Target: NIF system FeS cluster assembly NifU N-terminal domain-containing protein from Enterococcus: MKRIKDLQELVSYFSEDKTFIHDGYYRIRILDKETIELAFLVAGPCGDTLVHPQITVTLTESSALAIKLIDMYVTPPLFLTREESNKQEIDQQLDKLIEKFINIKNKNTTYS

Starting nanobody, numbered sequentially along the chain: EVQLVESGGGLVQAGGSLRLSCVASGIRIGNNAVAWYRQPPGNERDWVATIFDGSTNYADSVKGRFTVSRDNAKNTLYLQMNSLEPEDTATYYCWDYDYDIWGQGTLVTVSS

Computed backbone of the complex, before any changes:
Amino acid sequence: MKRIKDLQELVSYFSEDKTFIHDGYYRIRILDKETIELAFLVAGPCGDTLVHPQITVTLTESSALAIKLIDMYVTPPLFLTREESNKQEIDQQLDKLIEKFINIKNKNTTYS
Amino acid sequence: EVQLVESGGGLVQAGGSLRLSCVASGIRIGNNAVAWYRQPPGNERDWVATIFDGSTNYADSVKGRFTVSRDNAKNTLYLQMNSLEPEDTATYYCWDYDYDIWGQGTLVTVSS
Repeated sequence: MKRIKDLQELVSYFSEDKTFIHDGYYRIRILDKETIELAFLVAGPCGDTLVHPQITVTLTESSALAIKLIDMYVTPPLFLTREESNKQEIDQQLDKLIEKFINIKNKNTTYS
Repeated sequence: EVQLVESGGGLVQAGGSLRLSCVASGIRIGNNAVAWYRQPPGNERDWVATIFDGSTNYADSVKGRFTVSRDNAKNTLYLQMNSLEPEDTATYYCWDYDYDIWGQGTLVTVSS
């Protein structure tokens, strides 16, 4: 699956500490052997950063599933836990976030 | 036996202030996304404010009047409500995203 390969490459490129690149902050955290967390963050009004979004993914050699999503920047904040009723939405949000990471990785490499 | 318990509600005159508390037991609310919602009589629950990992966001109707905070030592979420208006009358609930649990609510009545 293209998603699995893309995520494996992104994990090796992005830091667990948020890093400002071009339009906001990016980070990928490894939570355990089969769980990662991707986040794009924007500056908040109080000097902190707001996730927009943060997605928790179960990632194995055969599977890549979005299991939790939080978006603090939208109103009201969005909280999704994977269920049958929302699995298409949460997976679409993961695909968008992966594409965002790939695009920013390509931009960062081009300007280095 | 994870539980959230709200308190601090009551009857208050318009223009007054109240501070609500939400005490967690069986879990630590430290870094969780935790939120205040309210349900006006005969209406749906509406989002009020959220705190996640030190960042906050507020519904437009309460910005500048309400402040969400937490005290990790007391495992407690707070909602400071100032300049209260009759439209703020509702049962106020706290919610923890990670455990997907709600408190039983505390009633706030704002009289003219």

All structures and binding outcomes here are computed predictions, not laboratory measurements.

## Candidate 1

What does N57K do in the binder's CDR2?

Prediction: The mutation is computed to be favorable. Asn57 hydrogen-bonds only to the backbone of target Met72. Lysine extends this to the Tyr73 and Val74 backbone and to Thr75, and lies against Pro77, so its length and amine seem to suit this target loop. Binder Asp98 also gains a backbone hydrogen bond to target Lys68, while binder Trp47 loses touch with Thr75. This candidate becomes the template.

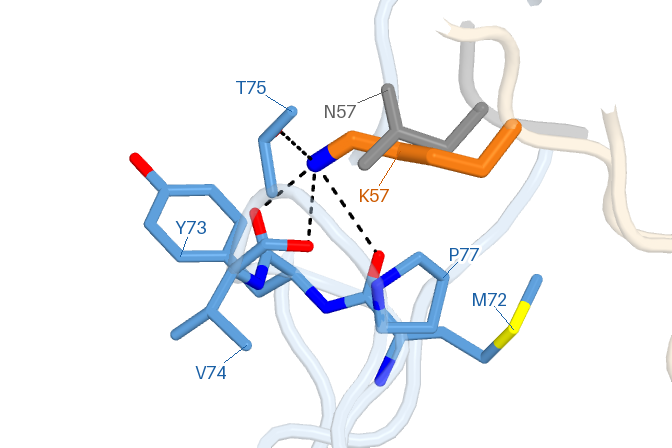
N57K beside target Met72 to Thr75 and Pro77, with the old side chain gray, the new one orange and target residues blue. The close-ups each come from a single predicted structure, whose polar contacts are dashed; a bond that most other predictions lack is treated as absent in the text.

## Candidate 2

How does T50R, also in CDR2, fare?

Prediction: It ranks far lower than the template. Thr50 rests against target Met72 and Phe79, whereas the arginine variant yields no reliable binding pose. A long, charged side chain probably fits poorly against this nonpolar patch.

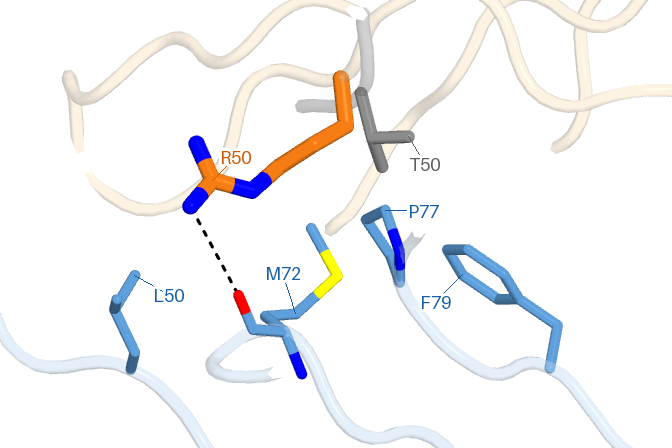
T50R with target Leu50, Met72, Pro77 and Phe79.

## Candidate 3

What happens with K57F?

Prediction: The effect is strongly negative. The complex cannot be modelled with confidence, but phenylalanine has no way to reproduce the hydrogen bonds from lysine's side chain to the target loop, a likely cause.

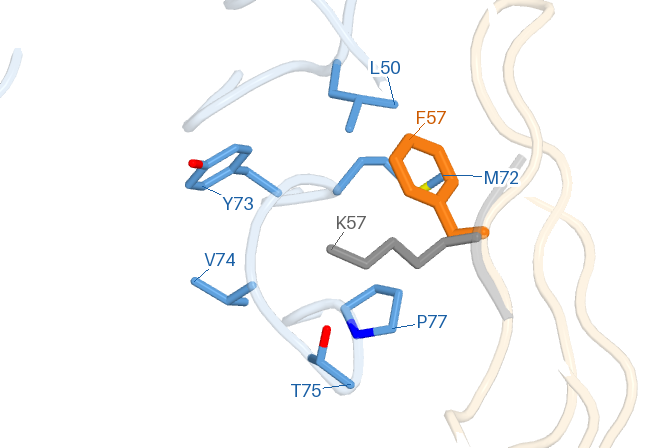
K57F laid onto the template's pose, near target Met72 to Thr75.

## Candidate 4

What is the effect of F52T in CDR2?

Prediction: It is computed to be unfavorable. Phe52 touches target Val51, Gln54, Ile70 and Met72, while threonine reaches only Met72. It appears too short to cover this largely hydrophobic surface.

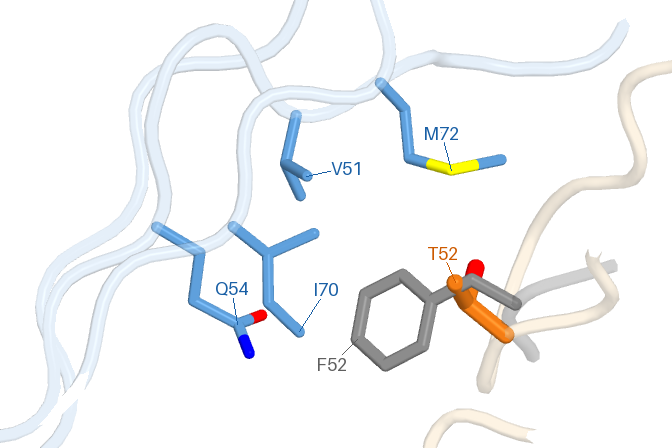
F52T with target Val51, Gln54, Ile70 and Met72.

## Candidate 5

How does Y97N in CDR3 compare?

Prediction: It is predicted to be severely damaging. Tyr97 lies against target Lys68, Ile70, Phe79 and Leu80 and hydrogen-bonds to the backbone of Leu69 and Leu80. No dependable pose emerges with asparagine, which is probably too small and polar to replace the ring.

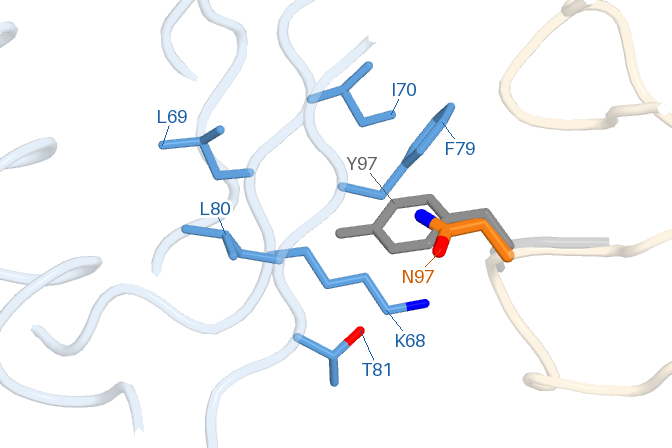
Y97N laid onto the template's pose, near target Lys68 to Ile70 and Phe79 to Thr81.

## Candidate 6

What about Y97F?

Prediction: This candidate ranks higher and becomes the template. Phenylalanine keeps the contacts with target Lys68, Ile70, Phe79 and Leu80, although the hydrogen bonds disappear. The ring seems to be what matters, and those bonds may not repay the cost of taking a hydroxyl out of water.

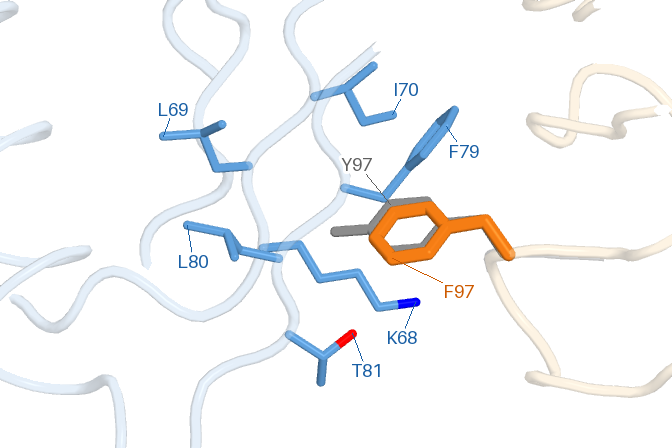
Y97F with target Lys68, Leu69, Ile70, Phe79 and Leu80.

## Candidate 7

What does F52L change?

Prediction: The effect is positive, and the mutation joins the template. Leucine retains target Val51, Ile70 and Met72 but gives up Gln54. Binder Asp53 gains a salt bridge to target Arg29, and binder Ser55 a hydrogen bond to the target's Thr49 backbone, while binder Ala33 loses contact with Phe79. Leucine may cover the hydrophobic patch while letting CDR2 settle more closely.

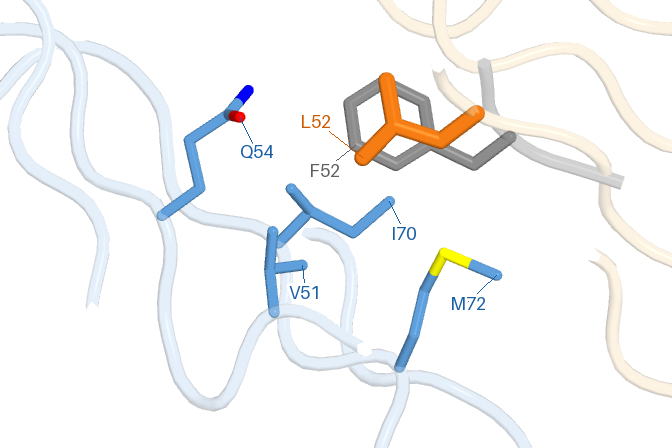
F52L with target Val51, Gln54, Ile70 and Met72.

## Candidate 8

How does F97Q perform?

Prediction: It is computed to be unfavorable. In the current template, Phe97 meets target Lys68, Leu69, Phe79 and Leu80. Glutamine stays against Lys68 and Phe79 and hydrogen-bonds to the Leu69 backbone, but leaves Leu80. Binder Asp98 gains a salt bridge to Lys68, and binder Ser55 loses contact with target Asp48. The new polar bonds apparently cannot replace the ring's packing.

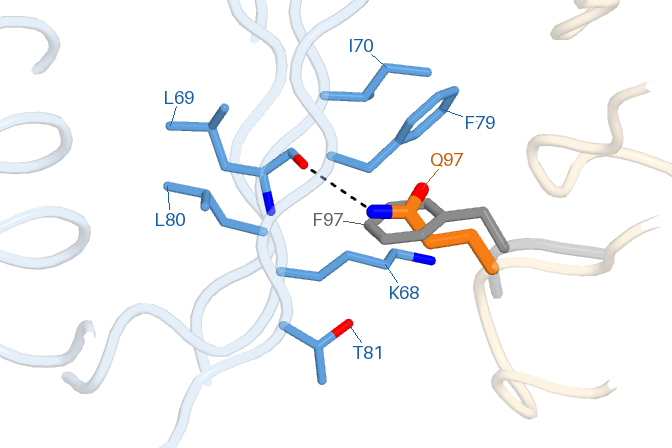
F97Q with target Lys68, Leu69, Phe79 and Leu80.

## Candidate 9

What follows from T56K in CDR2?

Prediction: It is tolerated, with no clear gain, so the template keeps Thr56. Either residue hydrogen-bonds to target Asp48 through its own backbone, which may explain why the side chain matters little. Binder Ser55 loses its contact with Asp48 at no evident cost.

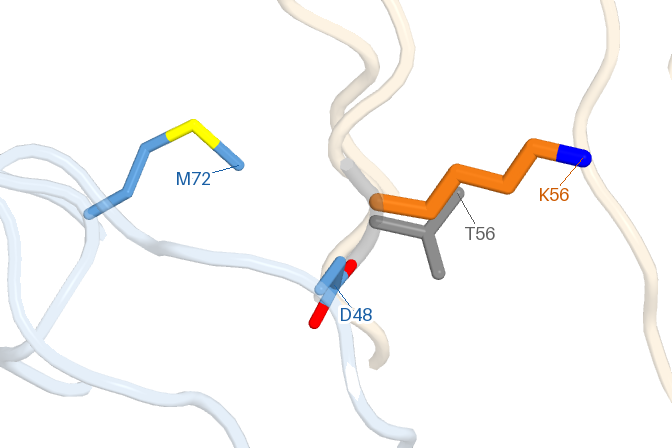
T56K with target Asp48 and Met72.

## Candidate 10

Where does D98E in CDR3 rank?

Prediction: It comes out about level with the template and is not kept. Asp98 only grazes target Lys68. Glutamate rests against that lysine and makes a backbone hydrogen bond to it, but this closer contact brings no computed advantage.

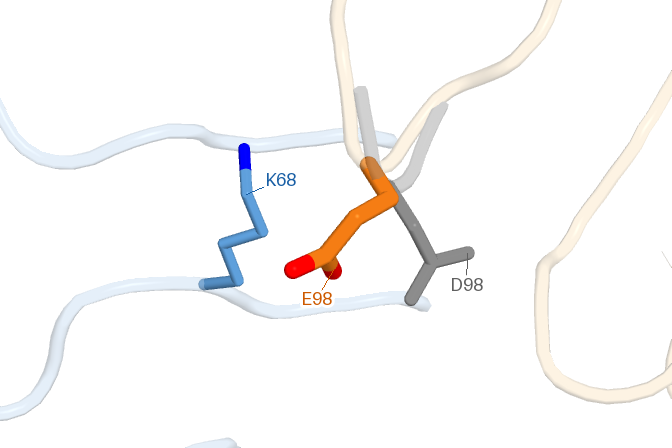
D98E with target Lys68.

## Candidate 11

What does S55R do in CDR2?

Prediction: The mutation is predicted to be damaging. Ser55 touches target Asp48 and hydrogen-bonds to the Thr49 backbone. Arginine keeps that bond and engages Thr49 further, but leaves Asp48 and brings its positive charge near target Lys18. Binder Thr56 also loses its backbone bond to Asp48. Both repulsion and bulk may contribute.

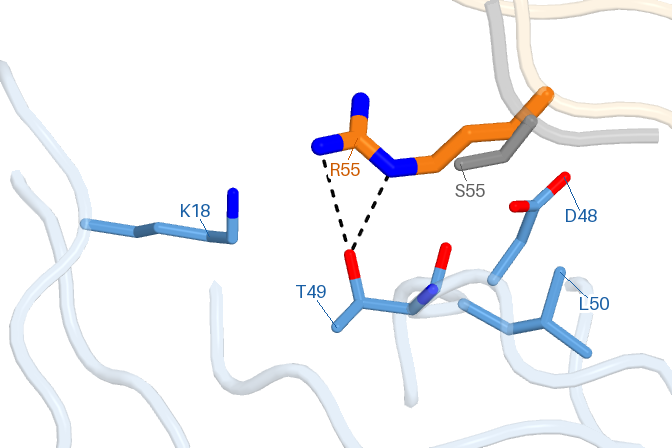
S55R with target Lys18, Asp48 and Thr49.

## Candidate 12

And S55F?

Prediction: This candidate ranks far lower. Phenylalanine still touches target Asp48, but the hydrogen bond to target Thr49 is gone, as is the one from binder Thr56 to Asp48. Since arginine breaks the latter too, large side chains here probably displace this part of CDR2.

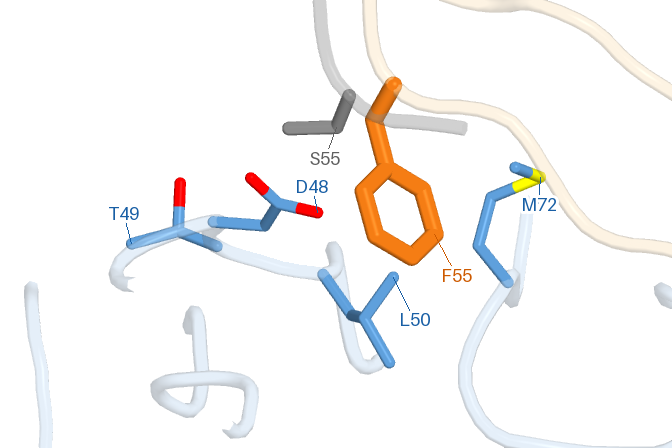
S55F with target Asp48, Thr49, Leu50 and Met72.

## Candidate 13

What is the result of R28T in CDR1?

Prediction: The effect is neutral, and Arg28 stays. Neither arginine nor threonine makes lasting contact with the target, consistent with a position outside the interface.

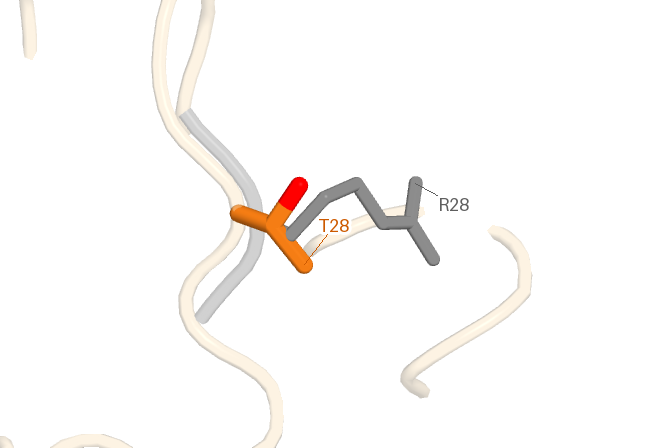
R28T, with no target residue close enough to draw.

## Candidate 14

How does K57F fare now that the template carries Leu52 and Phe97?

Prediction: It is again computed to be highly unfavorable. This time there is a pose, with the ring against target Leu50 and Met72 and all of lysine's hydrogen bonds to the loop lost. Binder Ser55 and Thr56 also lose their bonds to target Thr49 and Asp48, suggesting that Lys57 helps hold its neighbors in place.

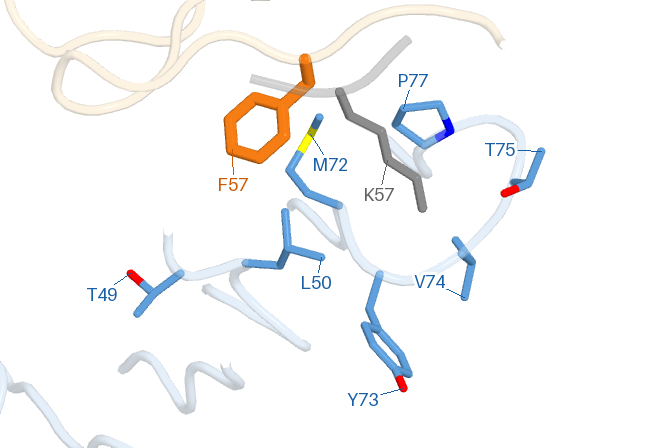
K57F with target Thr49, Leu50 and Met72 to Thr75.

## Candidate 15

What happens when F97Y restores the starting residue?

Prediction: The effect is negative. Tyrosine regains the hydrogen bonds to the backbone of target Leu69 and Leu80 and touches Ile70, while binder Asp98 forms a salt bridge to target Lys68. These added contacts do not explain the drop, but the result agrees with candidate 6 in favoring a ring without the hydroxyl.

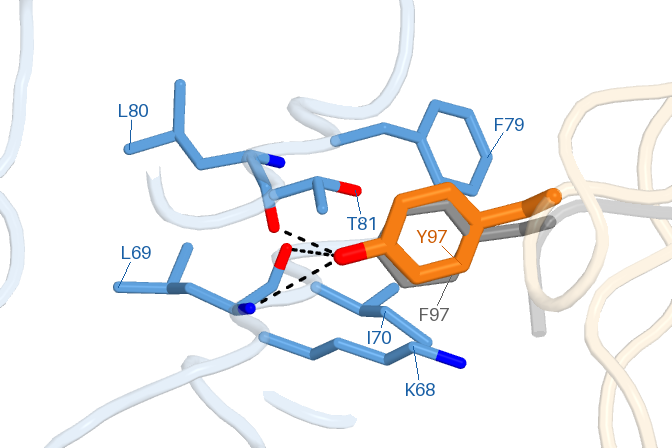
F97Y with target Lys68, Leu69, Ile70, Phe79 and Leu80.

## Candidate 16

How does F97W compare?

Prediction: It ranks lower than the template. Tryptophan keeps target Lys68, Leu69 and Phe79, adds Ile70 and hydrogen-bonds to Thr81, but loses Leu80. Binder Asp98 again pairs with Lys68. The larger, partly polar ring may fit this site less well than phenylalanine.

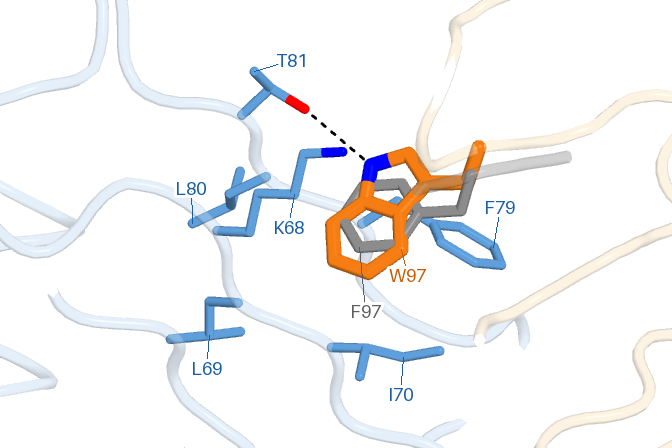
F97W with target Lys68 to Ile70 and Phe79 to Thr81.

## Candidate 17

What does T56I bring?

Prediction: It is tolerated but offers no advantage, so it is not adopted. The binder's backbone hydrogen bond to target Asp48 persists with isoleucine, as with lysine, again suggesting that this position works through its main chain.

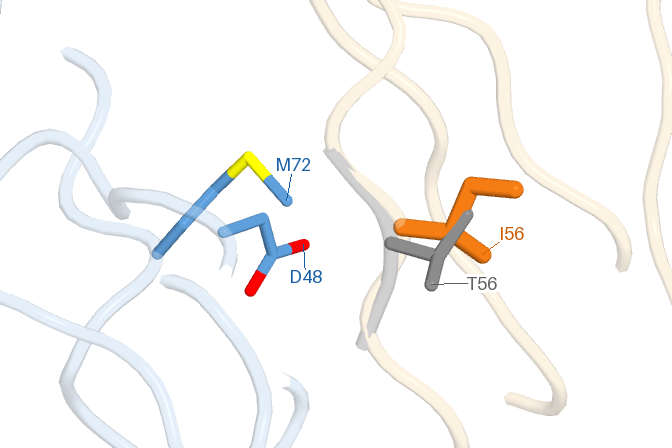
T56I with target Asp48 and Met72.

## Candidate 18

What is the effect of D98A?

Prediction: The ranking is essentially unchanged, and the template keeps Asp98. In place of aspartate's faint contact, the backbones of binder Ala98 and Phe97 hydrogen-bond to target Lys68. A negative charge here appears dispensable.

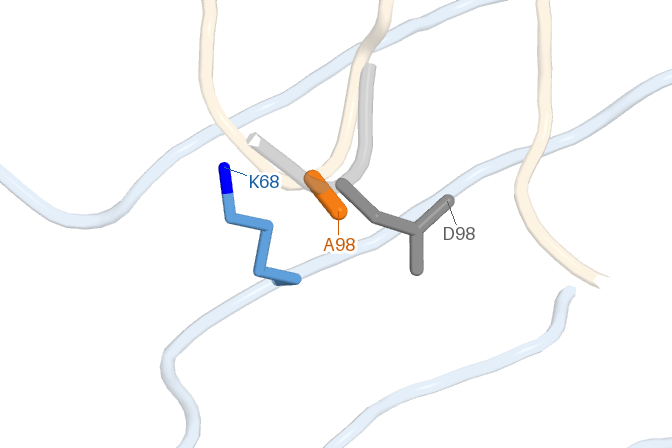
D98A with target Lys68.

## The resulting design

The best design is candidate 7, which combines N57K, Y97F and F52L. It ranks far higher than the starting nanobody in predicted binding, and its interface is modelled with confidence.

Final sequence: EVQLVESGGGLVQAGGSLRLSCVASGIRIGNNAVAWYRQPPGNERDWVATILDGSTKYADSVKGRFTVSRDNAKNTLYLQMNSLEPEDTATYYCWDFDYDIWGQGTLVTVSS

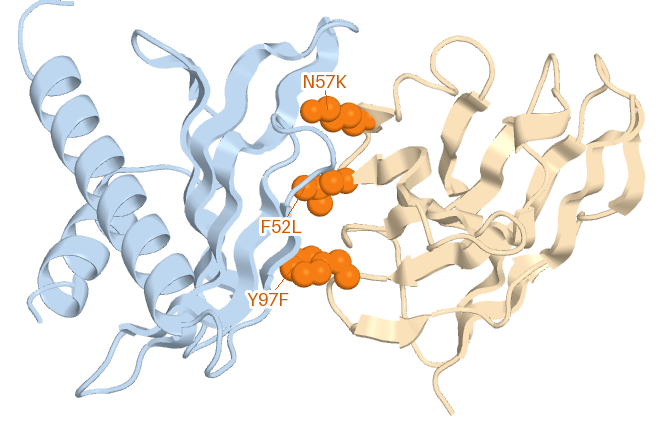
The final complex, with the target pale blue, the binder pale orange and the side chains that differ from the start as orange spheres.

## What this target wants

The predictions favor moderately sized hydrophobic side chains at two binder positions: leucine at 52, against target Val51, Ile70 and Met72, and phenylalanine at 97, against target Lys68, Leu69, Phe79 and Leu80. They also favor lysine at 57, hydrogen-bonding to the target loop from Met72 to Thr75, and the compact Ser55 and Thr50 over the bulkier replacements tried.

Binder Trp47 against target Pro76 and Pro77, binder Trp95 against Phe79, and the salt bridge from binder Asp53 to target Arg29 complete the modelled interface, though none of these binder residues is varied here. Binder positions 28, 56 and 98 accept the substitutions tried without benefit.

The predictions argue against arginine at 50, threonine at 52, large residues at 55, phenylalanine at 57, and polar or larger replacements for Phe97, even those that add hydrogen bonds.